# Side-chain replacements in an antibody Fv against a cupin barrel protein

The target was a Cupin 2 conserved barrel domain-containing protein from candidate division Zixibacteria.

Target sequence: MKLKKEEIPVALKLPVATFRVSEWDDMAVAYVKLAAGADATPLLEGLQGDKCQCPHWGYMLEGAIHVRYSNGDEEVCKAGEMFYWPAGHTVWVKEDTAFVEFSPKKELKKVYDHIGNKVASVS

Starting Fv (VH and VL, each numbered sequentially): VH: QVQLVQSGGGVVQPRRSLRLSCAASGFTVSNAIVHWVRQAPGKGLEWVAVILSINGLTYYADSVKGRFTVSRDNSKNTLYLQMNSLRAEDTSVYYCARFLNYRGGYSSAQSYLDTWGQGTLVTVSS VL: QPVLTQPPSASGSPGQRVTISCSGSSSNIGSNSVNWYQQLPGTAPKLLIYSNNKRASGVPDRFSGSKSGTSASLAISGLQSEDEAVYYCAAYADELSAEVVFGGGTKLTVL

Computed backbone of the complex, before any changes:
């Protein structure tokens, strides 16, 4: 089975970020676009270590994404590179960025629900 | 319940300043995404600005960039629209509106303005 | 001028079905969900339809929305006098923009 980007349902929309996700078996298949200046770090506050605990496997399509891990290591993933972000990461971009990622669907849902609740501001 | 109560409007001369307030209840502004939308008399809705409070990012329509500033005061649970260098074409009813993104489940994450303030008239005239 | 195109007016008799169109582009409607807002005279807009076709809380099921390609439609069946209002479609300008674009509004008259 296959989907065009436009056929993938929007699972999370922030004003400058769009996450399109389809669930195939136990995996979430995601197409992600982030505008320059997007930073996940404040949105992840309250999760374990204030980091995303969902592992991601993926491929960078456009731009570059900065990653910080729980151990303090940092890297930049650029267009044309495959990546693996284990549990315990955060990300931000300095330019418009697009990538695909594959993740365990249950763990990804926990992160998206957290971000959604955070921006809905119920507390 | 969730509410946005607006204040601070009025009649002002061109090139002067005015600050609009948008007081929130039923949610905290510190994490909220709030848009400002205006409507000139007899006209349609026009987007003005947004604040992504959790990370402090602000974005503006080209027509107000450099003149308007969105801010918040978390201790008062209130958002502000500071309007400087006002022009006749800024005459409008100004609304603040909360952006709600969360629905639960992957298939229906959404991006809509679920709660609107009552509107505040700003008249810019000489 | 409004970025999304709507007819400036629409009308129908009580009990009839009326549709209101909204036309955009690949960057706005083609890439983002469409929302519809109802504005009664002298009041703030109120969310009517979100996510293309889902009704907001308290909205009767005679209101429905749809999206196809770069166009959207609001349908009102069983038209009632209290449905007289201005209806606006809205979407994000593109996948990475914080800007919300609106249609010019359609004034619905119940005859």
């Amino acid at each position: 089975m296959k989907l065009k980007k436009e056929e993938i349902p929007v699972a999370l929309k922030l004003p400058v970020a769009t996450f399109r996700v389809s669930e195939w078996d136990d995996m979430a298949v995601a197409y992600v676009k982030l505008a320059a200046g997007a930073d996940a770090t404040p949105l992840l506050e309250g999760l374990q270590g204030d980091k995303c605990q969902c592992p991601h496997w993926g491929y960078m399509l456009e731009g570059a994404i900065h990653v910080r891990y729980s151990n303090g290591d940092e890297e930049v993933c650029k267009a044309g590179e495959m990546f693996y972000w284990p549990a315990g990461h955060t990300v931000w971009v300095k330019e418009d960025t697009a990538f695909v990622e594959f993740s365990p669907k249950k763990e990804l849902k926990k992160v998206y629900d957290h971000i959604g609740n955070k921006v809905a501001s119920v507390s | 319940q969730v509410q946005l109560v607006q204040s601070g409007g009025g009649v002002v001369q061109p090139r002067r300043s005015l600050r609009l307030s948008c007081a929130a209840s039923g949610f905290t502004v510190s994490n909220a995404i709030v848009h400002w939308v205006r409507q000139a008399p007899g006209k349609g809705l026009e987007w003005v600005a947004v604040i992504l409070s959790i990370n402090g990012l602000t974005y503006y329509a080209d027509s107000v960039k450099g003149r308007f500033t969105v801010s918040r005061d978390n201790s008062k649970n209130t958002l502000y629209l500071q309007m400087n260098s006002l022009r006749a074409e800024d005459t409008s009813v100004y609304y603040c509106a909360r952006f709600l993104n969360y629905r639960g489940g992957y298939s229906s994450a959404q991006s809509y303005l679920d709660t609107w303030g009552q509107g505040t008239l700003v008249t810019v005239s000489s | 001028q409004p970025v999304l195109t709507q007819p400036p007016s629409a009308s129908g008799s009580p009990g009839q079905r009326v549709t209101i169109s909204c036309s955009g582009s690949s960057s706005n409607i083609g890439s983002n969900s469409v929302n519809w807002y109802q504005q009664l005279p002298g009041t703030a807009p109120k969310l009517l339809i979100y996510s293309n076709n889902k009704r907001a809380s308290g909205v009767p099921d005679r209101f429905s929305g749809s999206k196809s390609g770069t166009s959207a439609s609001l349908a009102i069946s069983g038209l009632q006098s209290e449905d007289e209002a201005v209806y606006y479609c809205a979407a994000y300008a593109d996948e990475l923009s914080a800007e919300v674009v609106f249609g010019g509004g359609t004034k619905l008259t119940v005859l």

All structures and effects described here were predicted by modelling and have not been verified by experiment.

## Mutant 1

The replacement VH F99E had a strongly negative predicted effect. VH Phe99, in CDR-H3, had rested against target Pro15, and with glutamate the model could not place the antibody reliably. Putting a charge where an aromatic ring met a nonpolar proline was probably costly.

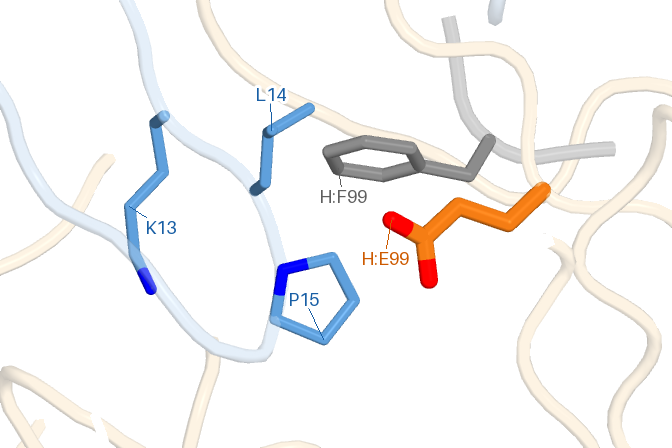
VH F99E near target Lys13, Leu14 and Pro15, with the old side chain in gray, the new one in orange and target residues in blue. Dashes in these pictures mark polar contacts in a single prediction; a bond that most other predictions lack is treated as absent in the text.

## Mutant 2

For VH R103F with VH Y106F, the predicted effect was positive. VH Arg103 had found no lasting partner, whereas Phe103 lay against target Ala11, Lys109, Tyr112 and Asp113. VH Phe106 kept the tyrosine's contacts with target Ala11, Val21, Glu23, Lys109 and Tyr112, and added Ala28 and Leu108.

Both CDR-H3 rings plausibly buried nonpolar surface where the target's strands meet a helix, though their contributions were not separated. This mutant became the parent sequence.

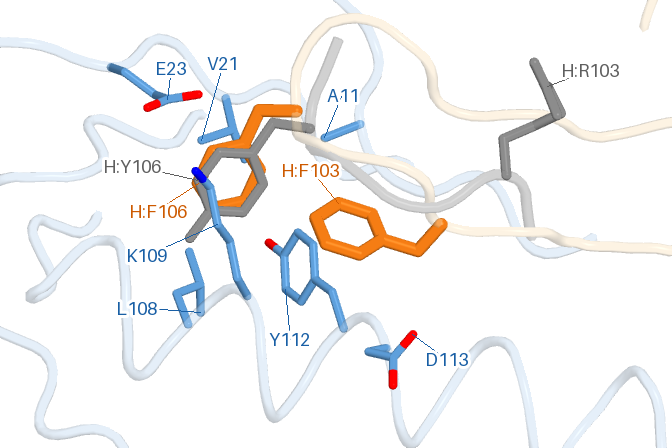
VH R103F and Y106F with target Ala11, Val21, Glu23, Leu108, Lys109, Tyr112 and Asp113.

## Mutant 3

Combining VH F99L, VL S31V and VL Y92L was strongly negative in the prediction. In the parent sequence, VH Phe99 and VL Tyr92 both met target Pro15, the tyrosine also touched target Lys13, and VL Ser31 made a backbone hydrogen bond to target Arg20. The mutant had no dependable binding mode. Losing the rings around the proline may have mattered, but no single replacement could be blamed.

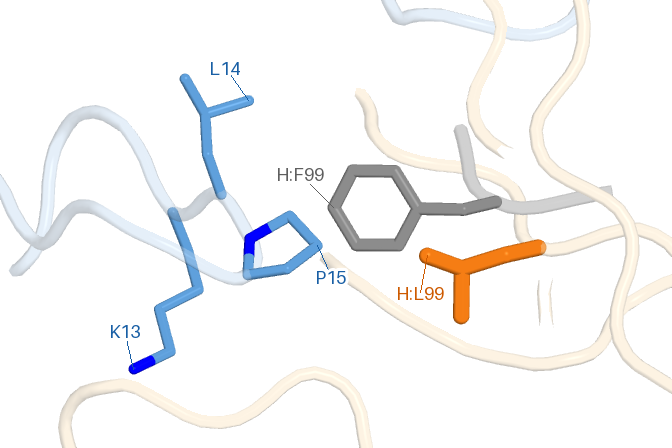
VH F99L beside target Lys13, Leu14 and Pro15.

## Mutant 4

The predicted effect of VH Y59I was neutral. This CDR-H2 side chain switched from target Val16 to Pro15, and VH Leu57 took over at Val16. Meanwhile VH Phe99 and VL Tyr92 lost Pro15, and VH Ser111 lost target Lys13. Gains and losses apparently balanced, and the parent sequence stayed.

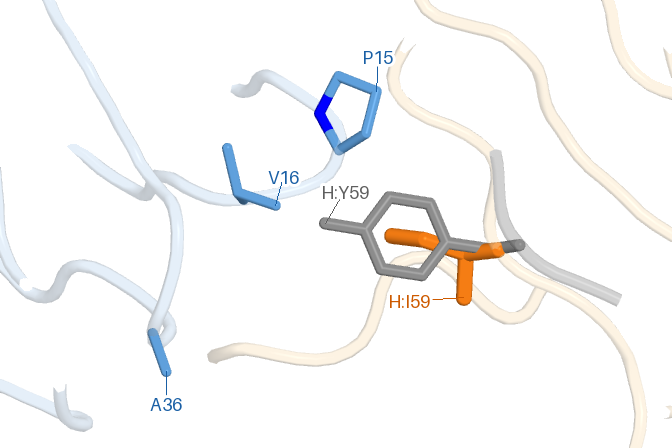
VH Y59I with target Pro15, Val16 and Ala36.

## Mutant 5

VL L96Q also left the prediction essentially unchanged. Like leucine, the CDR-L3 glutamine lay against target Lys33, Leu34, Ala35 and Asp96, and it added hydrogen bonds to the backbone of target Leu34 and Thr97. These may only have repaid the cost of desolvating an amide, and contacts elsewhere slipped. Leucine was retained.

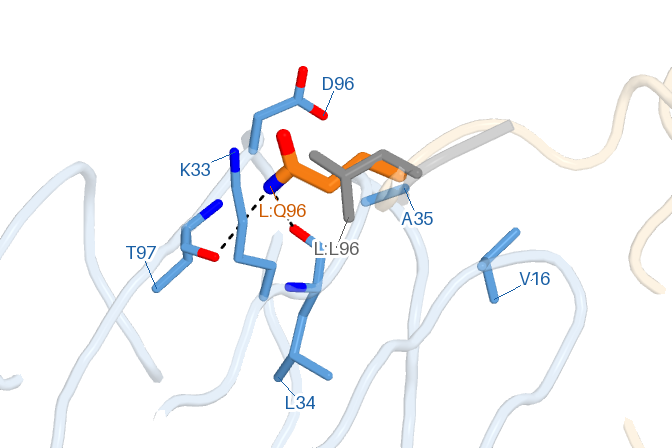
VL L96Q among target Lys33, Leu34, Ala35, Asp96 and Thr97.

## Mutant 6

A negative effect was predicted for VH I33F, L57F and L100Y together. VH Phe33 kept target Pro15 but lost Val119, VH Phe57 gave up the leucine's faint contact with target Gly37, and VH Tyr100 met target Ser121 instead of Ala120. VH Asn101 also lost its hydrogen bond to the backbone of target Lys13. The larger rings seemed to fit less well than the aliphatic side chains, and were not kept.

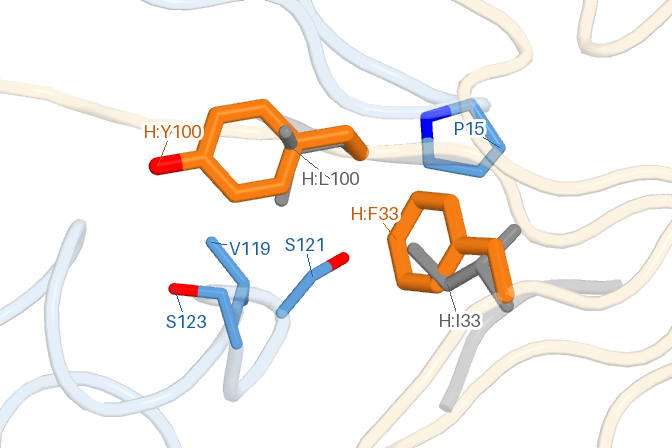
VH I33F and L100Y with target Pro15, Val119 and Ser121, the old binder superimposed on the new pose.

## Mutant 7

VH Y59F with VL D94E had a large negative predicted effect. VH Phe59 no longer held target Val16, while VL residue 94 only grazed target Lys13, as before. Although CDR-L3 gained contacts, VH Ile33 lost target Pro15 and Val119, and VH Phe99 lost Pro15. Why such conservative replacements disturbed so much was unclear, especially as isoleucine had been tolerated at VH 59.

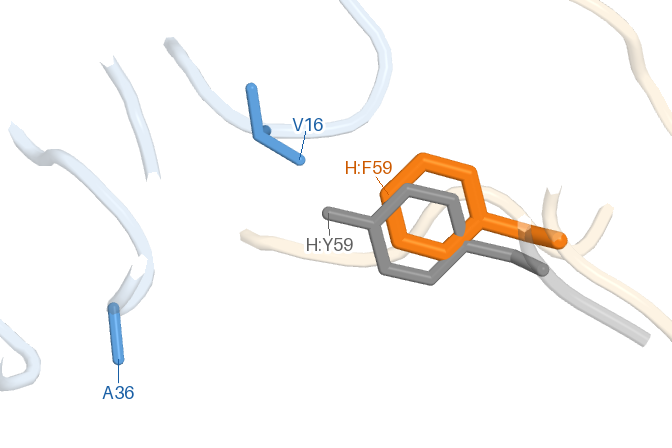
VH Y59F near target Val16 and Ala36.

## Mutant 8

The prediction for VH T28S, L52I and N101A was positive. VH residue 28 remained marginal, near target Ser121. VH Ile52 kept the leucine's contact with target Pro15 and also reached Val16. VH Ala101 only brushed the target, giving up the asparagine's contact with Val119 and its hydrogen bond to the Lys13 backbone.

That bond was evidently dispensable, but the contacts did not clearly explain the gain. All three replacements entered the parent sequence.

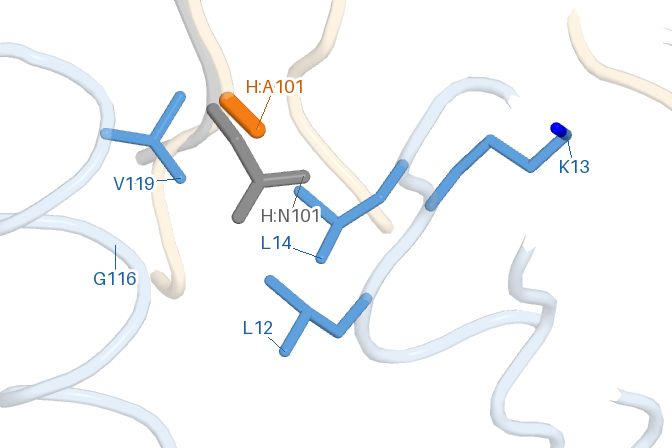
VH N101A with target Leu12, Lys13, Leu14, Gly116 and Val119.

## Mutant 9

Pairing VH R98Y with VL N32K gave a sharply negative predicted effect. VH Tyr98 preserved the arginine's hydrogen bond to the backbone of target Ala120, but VH Phe99 lost target Leu14 and VH Leu100 lost Ala120. VL Asn32 had skimmed target Lys13, whereas the lysine sat close to target Arg20. Repulsion between these positive charges may have contributed.

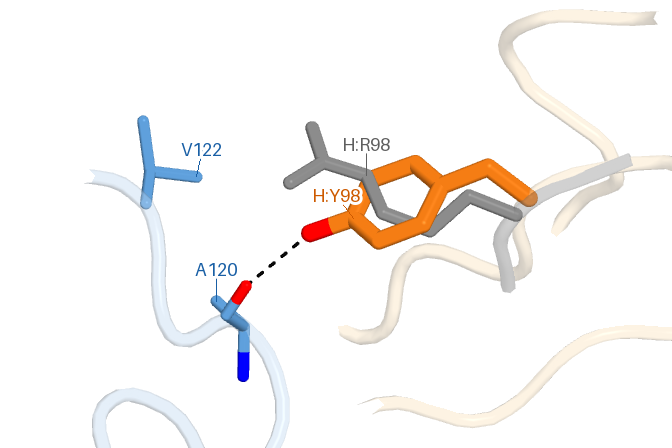
VH R98Y beside target Ala120 and Val122.

## Mutant 10

The predicted effect of VH F106V with VH A109I was strongly negative. VH Val106 reached only target Val21 and Glu23, abandoning Ala11, Ala28 and the helical Lys105, Leu108, Lys109 and Tyr112. It was probably too short to span this site. VH Ile109 still touched target Val10 but lost the alanine's backbone hydrogen bond to it, which may have added to the cost.

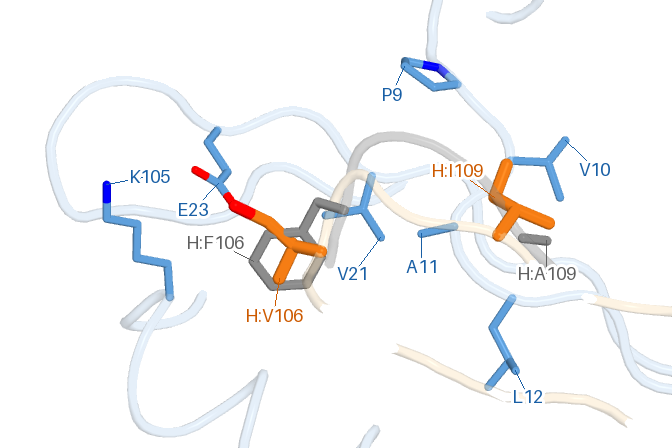
VH F106V and A109I with target Val10, Ala11, Leu12, Val21, Glu23 and Lys105.

## Mutant 11

VH A32I with VH Y59R was predicted to make little difference. VH residue 32 stayed at the fringe, near target Ser121. VH Arg59 traded contact with target Val16 for a hydrogen bond to the backbone of target Ala36, while VH Arg98 lost its bond to target Ala120. VH Leu57 again covered Val16, perhaps compensating for the missing tyrosine. Neither replacement was adopted.

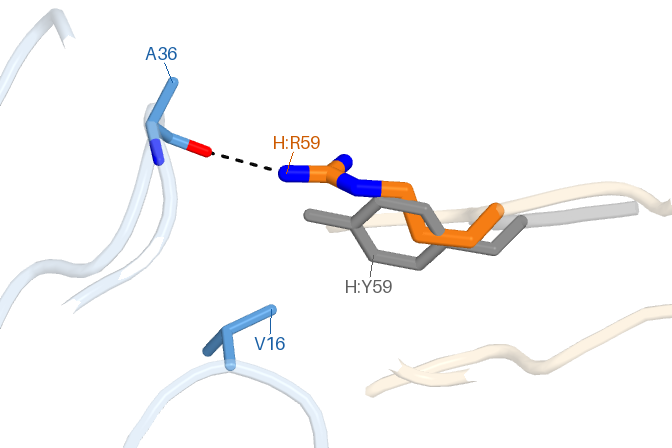
VH Y59R near target Val16 and Ala36.

## Mutant 12

A large negative effect was computed for VH N31L, F99I and F103L. VH Leu31 made firmer contact with target Lys118 than the asparagine had, but VH Ile99 lost the ring's hold on target Leu14, Pro15 and Val119. VH Leu103 left target Ala11, Lys109, Tyr112 and Asp113 for Leu12 and Gly116. Hydrophobicity alone seemed unable to substitute for aromatic shape at one or both CDR-H3 positions.

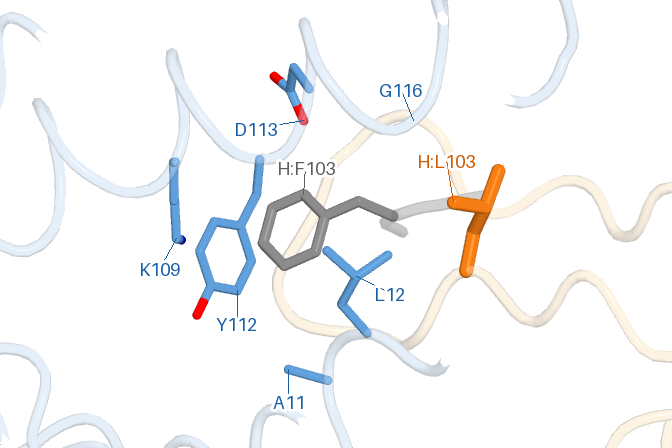
VH F103L with target Ala11, Leu12, Lys109, Tyr112, Asp113 and Gly116.

## Mutant 13

Together, VH Y102A, VL N32Y and VL L96K were strongly negative in the model. VH residue 102 contributed little contact in either form, and VL Tyr32 gained contact with target Val10 and Lys13. VL Lys96, however, lost target Leu34, Ala35 and Asp96 and brought its charge close to target Lys33. Since uncharged glutamine had been tolerated there, repulsion was a plausible, though unisolated, cause.

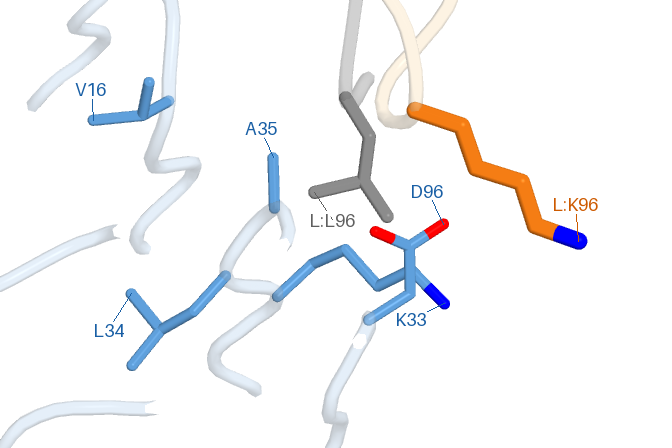
VL L96K among target Lys33, Leu34, Ala35 and Asp96.

## Mutant 14

The single replacement VH N55L had a positive predicted effect. The CDR-H2 asparagine had only skirted target Asp39 and Pro42, whereas leucine settled against both, presumably burying the proline ring and the aspartate's carbon atoms. VL Glu95 also regained a backbone hydrogen bond to target Lys13. This mutant became the parent sequence.

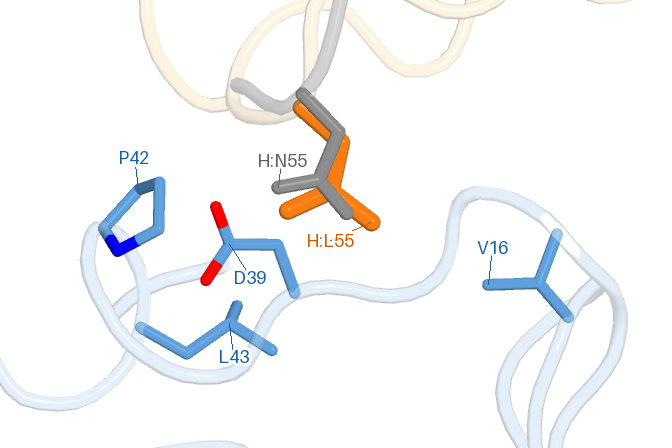
VH N55L with target Val16, Asp39, Pro42 and Leu43.

## Mutant 15

For VH A101Y with VH F106M, the net predicted effect was negligible. Where alanine had made only glancing contact, VH Tyr101 lay against target Leu12, Leu14, Ile115 and Gly116 and hydrogen-bonded to the Ala11 backbone. VH Met106 kept target Val21, Glu23, Leu108, Lys109 and Tyr112 but lost Ala11, Ala28 and Lys105. A gain at one position may have offset a loss at the other, and the parent sequence was retained.

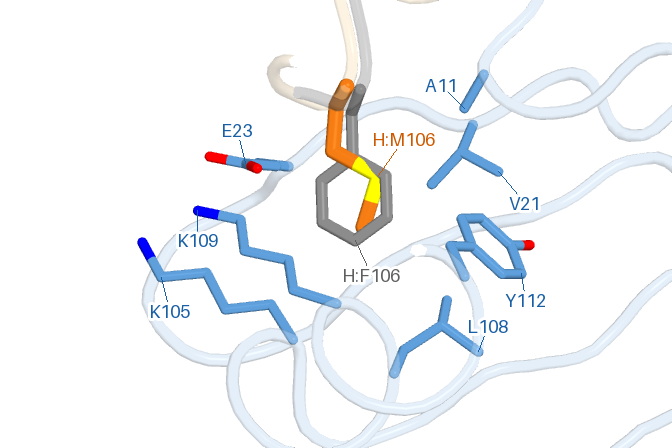
VH F106M with target Ala11, Val21, Glu23, Lys105, Leu108, Lys109 and Tyr112.

## The final design and the target's preferences

Mutant 14 was the best design, carrying VH T28S, L52I, N55L, N101A, R103F and Y106F. Its modelled interface was confident, and the predicted effect relative to the start was strongly positive.

Final sequence: VH: QVQLVQSGGGVVQPRRSLRLSCAASGFSVSNAIVHWVRQAPGKGLEWVAVIISILGLTYYADSVKGRFTVSRDNSKNTLYLQMNSLRAEDTSVYYCARFLAYFGGFSSAQSYLDTWGQGTLVTVSS VL: QPVLTQPPSASGSPGQRVTISCSGSSSNIGSNSVNWYQQLPGTAPKLLIYSNNKRASGVPDRFSGSKSGTSASLAISGLQSEDEAVYYCAAYADELSAEVVFGGGTKLTVL

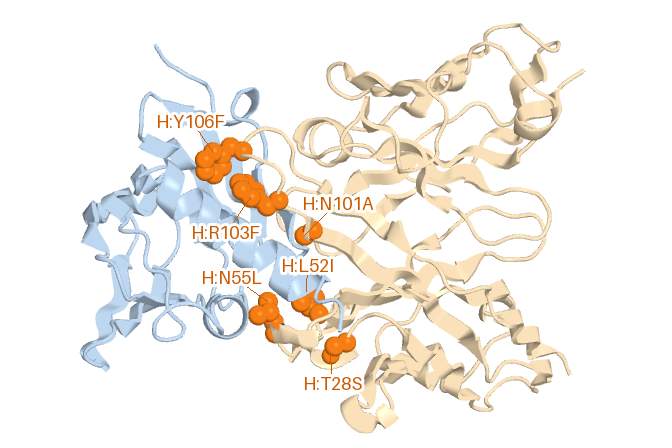
The final complex, with the target in pale blue, the binder in pale orange and side chains that differ from the start as orange spheres.

The predictions favored large nonpolar side chains in CDR-H3: phenylalanine at VH 99 against target Leu14 and Pro15, and at VH 103 and 106 against target Ala11 and the helix bearing Lys109 and Tyr112. Methionine at VH 106 was tolerated alongside tyrosine at VH 101. Aliphatic residues suited VH 33 and 52, beside target Pro15, and VH 55, against target Pro42. Alanine at VH 109 allowed a backbone hydrogen bond to target Val10, while VH 59 accepted some variation.

The light chain faced a basic patch, where VL Glu95, never itself varied, formed salt bridges with target Lys5, Arg20 and Lys33. Next to it, VL 96 accepted leucine or glutamine.

The clearest thing to avoid was a negative charge at VH 99. In combined mutants, the predictions also disfavored branched aliphatic residues in place of the CDR-H3 phenylalanines, added aromatic bulk at VH 33, 57 and 100, and lysine at VL 32 or 96, where it approached the target's own positive charges.